Biochemist: The target is 2-isopropylmalate synthase from Enterobacteriaceae, with this sequence: MARIKTAPRQLLDYRTESQADGSLQLWARIQTQDGVITLQGKGNGLLSAAADAIKSRFALTLSIEDYHEHTLGRHSESRSAAYIRCIFRQGASHWGTGIDNDVSRASLQALLNALPVG

The starting minibinder is: MNSSEEEERILRLFRRIVELLESSDDDEENERRFEQLVAGFSDEVKEQFRANVLNFVAVRRRR

A model of the two together, with the target as the first chain:
Amino acid sequence: MARIKTAPRQLLDYRTESQADGSLQLWARIQTQDGVITLQGKGNGLLSAAADAIKSRFALTLSIEDYHEHTLGRHSESRSAAYIRCIFRQGASHWGTGIDNDVSRASLQALLNALPVG
Amino acid sequence: MNSSEEEERILRLFRRIVELLESSDDDEENERRFEQLVAGFSDEVKEQFRANVLNFVAVRRRR
Repeated sequence: MARIKTAPRQLLDYRTESQADGSLQLWARIQTQDGVITLQGKGNGLLSAAADAIKSRFALTLSIEDYHEHTLGRHSESRSAAYIRCIFRQGASHWGTGIDNDVSRASLQALLNALPVG
Repeated sequence: MNSSEEEERILRLFRRIVELLESSDDDEENERRFEQLVAGFSDEVKEQFRANVLNFVAVRRRR
């Protein structure tokens, strides 16, 4: 059986602050192989703020092209699954998935998992 | 066919794999079923599925 590896970028926690103009500021802490890093970004919503944070921290060109979500299991014990497709420079396309009791955390993890490995 | 149809296939497969893993804790059987489900996809796509499956397994083990 192949050794199970930890995901390369795991969301630890995040917080947001709503701005008067309706924009959202995000701070997130991410576990990586090299330690814990902090991302911060701003956008019209959670995912756009997270994308801004990722572009700044990793110097990436990315756009979110698809977002889907649904519940898993029973409604009273349900978790959320989120699926995000990102397009990077040169049109490279990657999907990521995230699963969490909190759909926002699932979505953020899905975005992290869509990023190129490395 | 076109990349939009391929992306729909990939999304449906992601949904199927996630539902399989949610319904069963049998890692050996899940790995066999995963390999059957991904057999028709490129190595690059298979690696995306494997990376996401490992995240799901890690989360379940913490419960």

Structural biologist: The structures and binding effects are computed rather than measured, so they may be mistaken.

Biochemist: What do the binder swaps R15K, N55Y and V59L do to the interaction?

Structural biologist: They are predicted to tighten it, making this design the incumbent, on which further swaps build. The start has no reliable placement, but now K15 rests on target Y83, Y55 meets target A7, and L59 grazes target Q10. No single swap can take the credit.

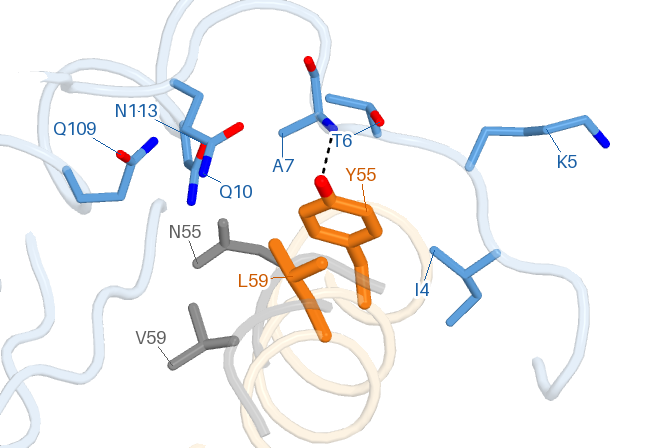
N55Y and V59L, old side chains gray and new ones orange, with target residues including A7 and Q10 in blue. Throughout, dashed lines are the polar contacts of just the one model drawn; the text goes by what most predictions agree on, which may be fewer bonds.

Biochemist: Could E7Y, L11I and N52F give a tighter hold?

Structural biologist: No, the predicted hold is far looser, with no dependable pose. In the incumbent, E7 hydrogen-bonds to target S93 and W95, L11 lies against target H68, Y83 and W95, and N52 bonds to target T97's backbone. Replacing polar partners with bulky rings may be the trouble.

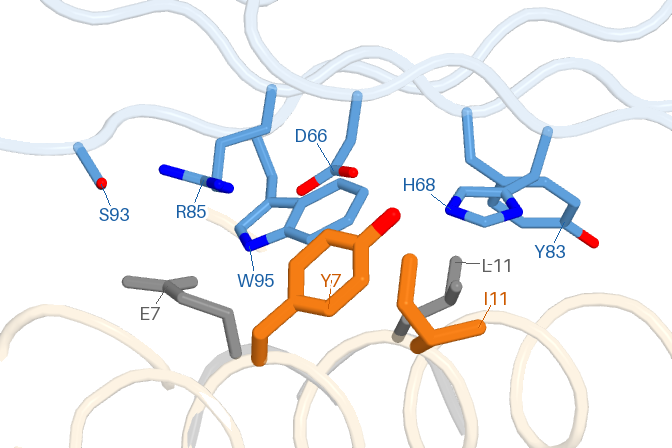
E7Y and L11I laid onto the earlier pose, near target H68, Y83, R85 and W95.

Biochemist: Are L11M, K15N and L54M expected to enhance or reduce affinity?

Structural biologist: They're expected to reduce it sharply, and the placement again becomes uncertain. Binder L54 only brushes target I4, so I suspect the disturbance of L11 and K15, which both sit on target Y83.

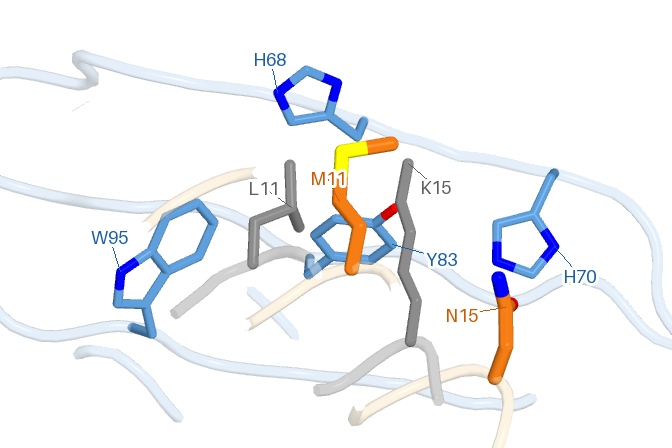
L11M and K15N with target H68, H70, Y83 and W95.

Biochemist: Tell me what L20I and N52Q do to the interaction.

Structural biologist: They tighten it in the model, and both carry forward. The longer Q52 keeps the bond to target T97's backbone and also reaches target G96 and N113. Binder position 20 makes no lasting contact, but the pose shifts and F14 leaves target T97, so the cause is uncertain.

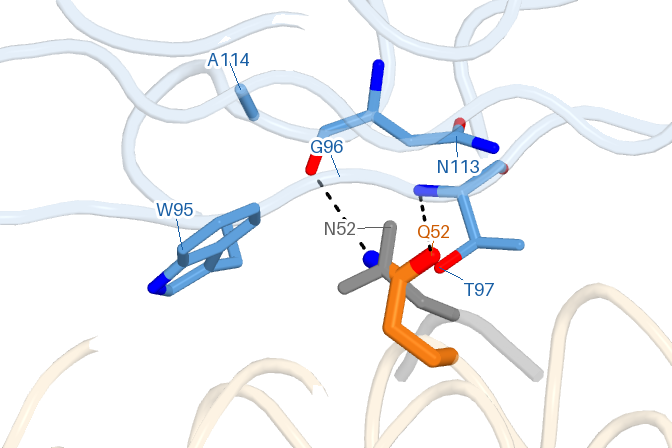
N52Q with target G96, T97 and N113.

Biochemist: Could S4P strengthen the hold?

Structural biologist: Yes, a tighter hold is predicted, giving a new incumbent. Neither residue steadily touches the target, but binder E7 gains a salt bridge to target R85. Proline may settle the start of the binder's first helix.

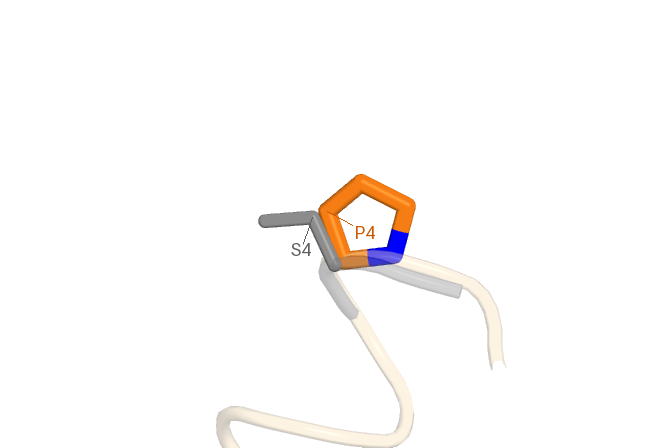
S4P, with no target residue close enough to draw.

Biochemist: Should E7Q and E35R raise or lower affinity?

Structural biologist: They're expected to lower it. Q7 keeps the hydrogen bonds to target S93 and W95 but, being neutral, loses the salt bridge to target R85. That seems the likelier cause, since binder position 35 stays off the interface.

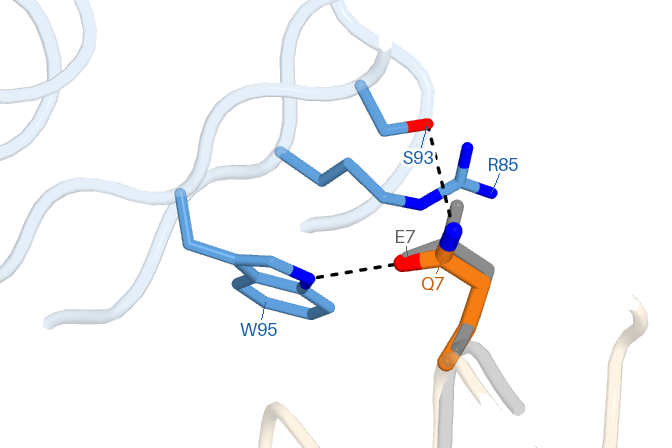
E7Q with target R85, S93 and W95.

Biochemist: How do L54N, F56L and A58R affect the interaction?

Structural biologist: The modelled interaction tightens, and all three are kept. Binder positions 54 and 58 leave target I4, with R58 settling on target P8, while L56 retains target I99 but loses T97. Binder Y55 gains target G98, N113 and a hydrogen bond to I99's backbone, suggesting that the third helix seats better.

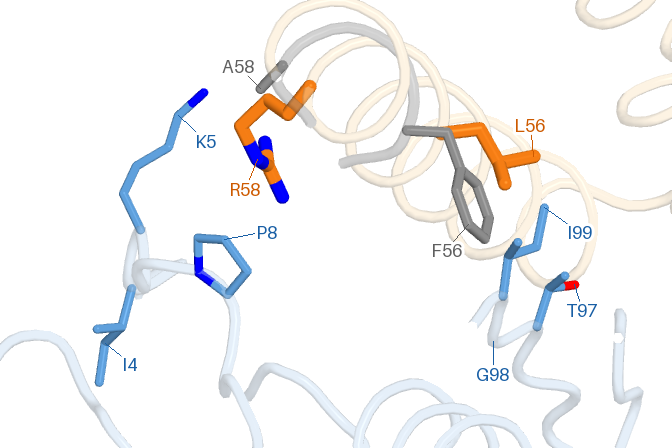
F56L and A58R with target I4, P8, T97 and I99.

Biochemist: Might D27E, Q36R and E44D tighten the grip?

Structural biologist: No, the predicted grip is similar, so the incumbent stays. Binder positions 27 and 36 make no persistent contact, and the shorter D44 still skims target S93 and H94, though no longer A92.

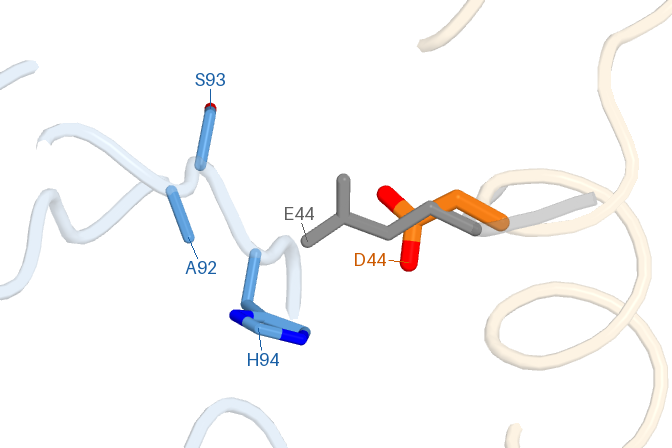
E44D with target A92, S93 and H94.

Biochemist: Would F14L, Q36R and V57A be affinity-enhancing or affinity-reducing?

Structural biologist: They're expected to be reducing. L14 touches target Y83 and W95 as phenylalanine does, and the other two positions stay off the interface. Binder Q52 trades a hydrogen bond to target T97 for one to target N113's backbone, but the contacts offer no clear explanation.

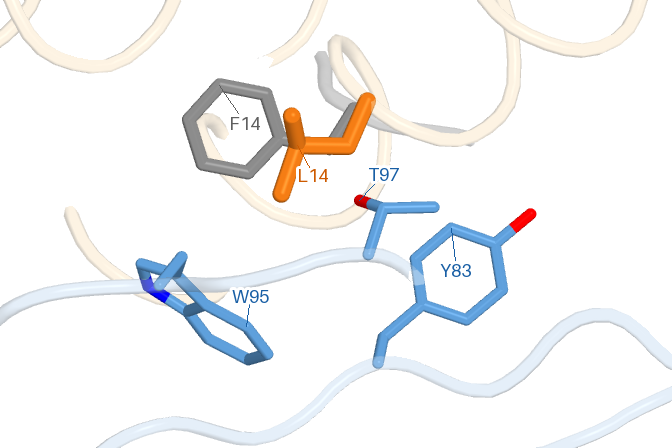
F14L with target Y83, W95 and T97.

Biochemist: What happens to the interaction with Q48L, R58Y and R63K?

Structural biologist: It is predicted to loosen greatly. Q48 hydrogen-bonds to the backbone of target S93 and W95, whereas leucine merely leans on target H94, possibly leaving those polar groups unpartnered. However, binder position 58 also moves from target P8 to T6 and A7, and binder L59 loses target I99. K63 avoids R63's closeness to the like-charged target R79, without rescuing the design.

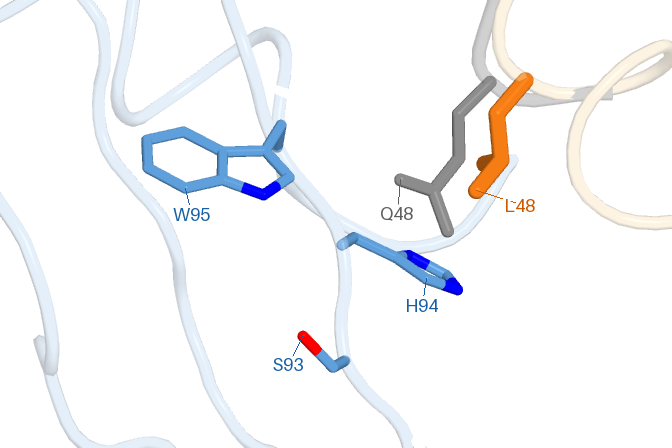
Q48L with target S93, H94 and W95.

Biochemist: Could M1P, F14L and R62Q give a firmer hold?

Structural biologist: No, the computed hold stays similar. P1 gives up methionine's contact with target G91, L14 keeps target Y83 and W95, and Q62 still grazes target Q10. F14L and Q36R have now each appeared in a neutral design, which casts suspicion on V57A for the earlier loss without isolating it.

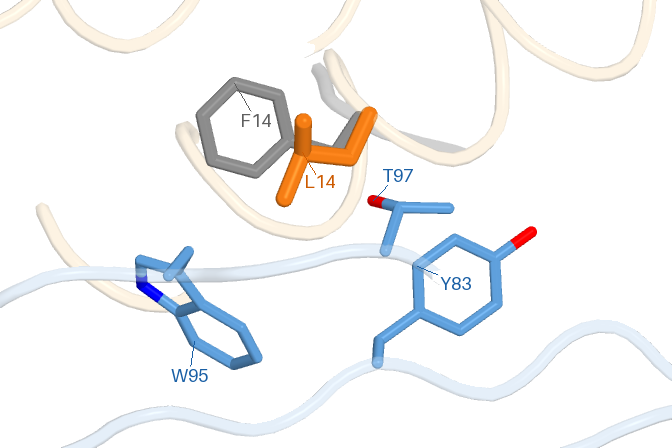
F14L beside target Y83, W95 and T97.

Biochemist: Is D43P expected to enhance or reduce affinity?

Structural biologist: Neither is expected. This binder position has no stable target contact before or after, and Q52's exchange of target T97 for N113's backbone as a bonding partner appears to cost little.

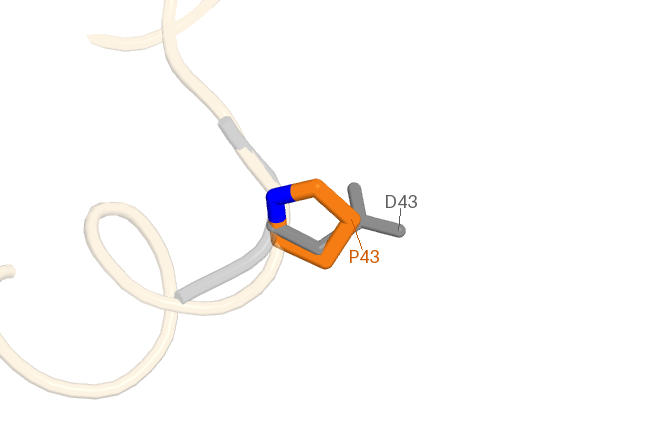
D43P, with no target residue near enough to show.

Biochemist: What does E44D alone do to the interaction?

Structural biologist: Nothing notable; the modelled interaction holds. Either acid only brushes the target around S93 and H94, so its length probably matters little. The incumbent keeps E44.

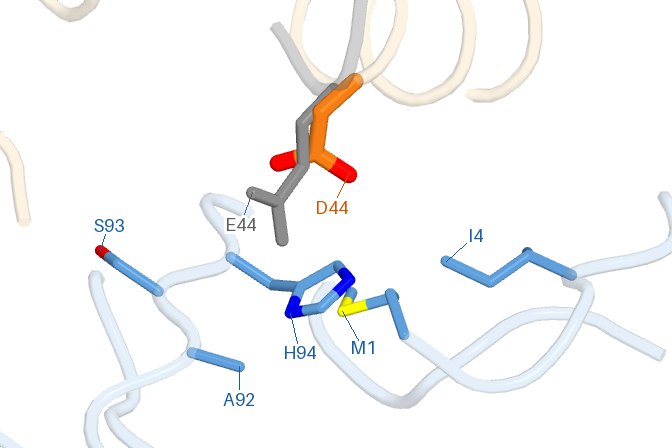
E44D with target residues including A92, S93 and H94.

Biochemist: Could E6V, R12A and L13V tighten the hold?

Structural biologist: Yes, the predicted hold is tighter, and this becomes the incumbent. None of these positions steadily contacts the target, before or after. Binder Q52 and Y55 now nestle against target T97, while Q52 loses target G96 and a bond to W95's backbone, so the effect is presumably indirect.

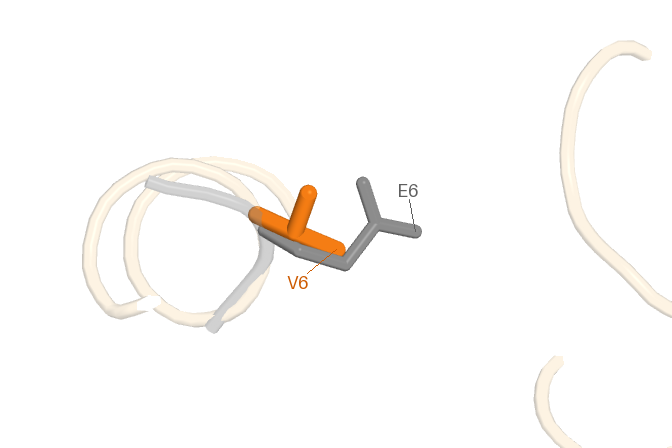
E6V, with no target residue within drawing distance.

Biochemist: Should K15F, Q48H and R63D raise or lower affinity?

Structural biologist: They're expected to lower it greatly. F15 retains target H70 and Y83, and D63 removes the like charge near target R79. H48 keeps the backbone bond to target W95 but loses the one to S93. As with leucine, losing glutamine's paired bonds may be costly.

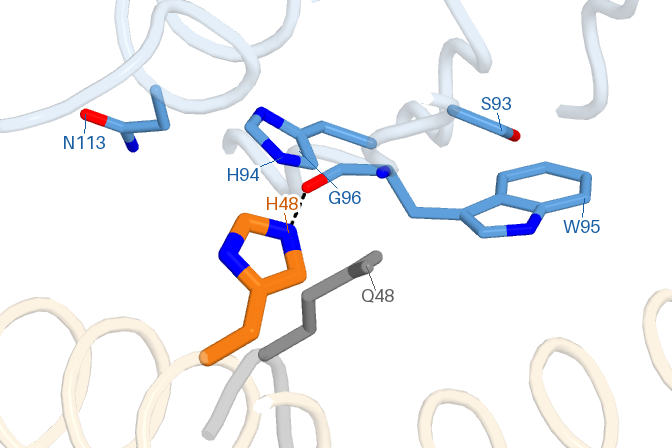
Q48H with target S93, H94 and W95.

Biochemist: What do L11I and R58F do to the interaction?

Structural biologist: Little changes in the prediction, and neither is kept. I11 preserves leucine's contacts with target H68, Y83 and W95, while F58 keeps target P8 and adds Q10. That points toward E7Y or N52F in the earlier design containing L11I.

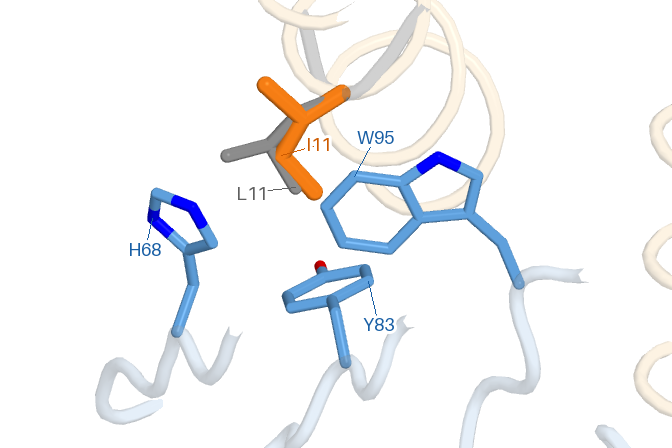
L11I with target H68, Y83 and W95.

Biochemist: Could L11A, F14Y and E22D give a tighter hold?

Structural biologist: No, a far looser one is predicted. Y14 adds target T97 to its contacts and D22 keeps the salt bridge to target R79, but A11 loses target H68 and Y83. Alanine probably underfills that aromatic patch, and binder Q48 also loses its bond to target W95's backbone.

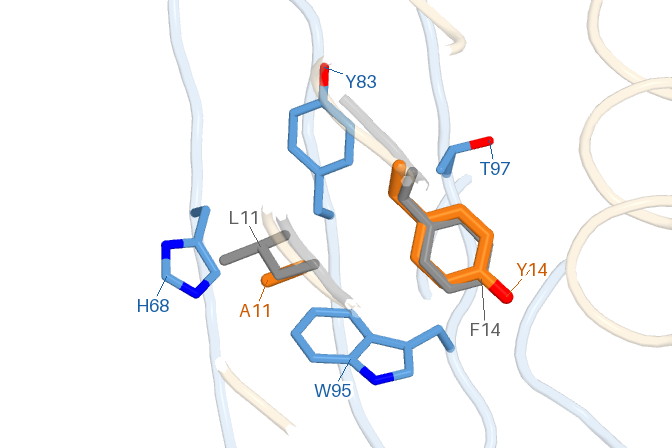
F14Y and L11A with target H68, Y83, W95 and T97.

Biochemist: Which design is best overall?

Structural biologist: The incumbent carrying S4P, E6V, R12A, L13V, R15K, L20I, N52Q, L54N, N55Y, F56L, A58R and V59L. It is predicted to bind far better than the start, with a confidently modelled interface: MNSPEVEERILAVFKRIVEILESSDDDEENERRFEQLVAGFSDEVKEQFRAQVNYLVRLRRRR

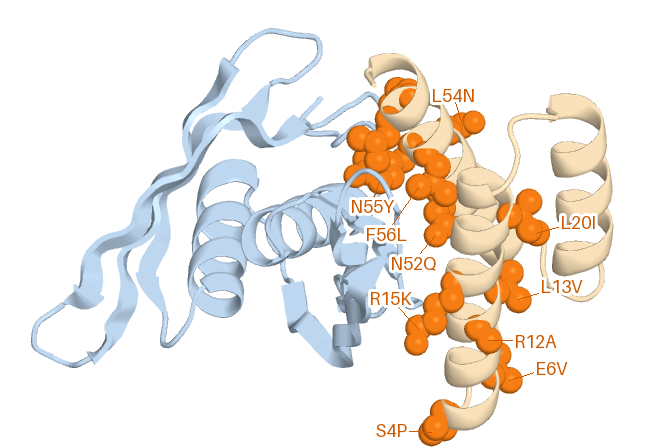
The final complex, target pale blue and binder pale orange, with side chains that differ from the start as orange spheres.

Biochemist: So what does this target want from a binder?

Structural biologist: The predictions favor two helices covering its strands. On the first, binder I10, L11, F14, V18 and K15 supply hydrocarbon surface for target H68, H70, L72, Y83 and W95. Acids flank that patch, with binder E7 by target R85 and binder E22 by target R79.

On the third helix, they favor glutamine at 48 for the backbone of target S93 and W95, and at 52 for target T97. Binder Y55 offers both a ring for packing and a bond to target I99's backbone, leucines at 56 and 59 cover that same residue, and a large side chain at 58 meets target P8.

They argue against shrinking binder L11 to alanine, removing E7's charge or replacing Q48, though each warning comes from designs with several swaps.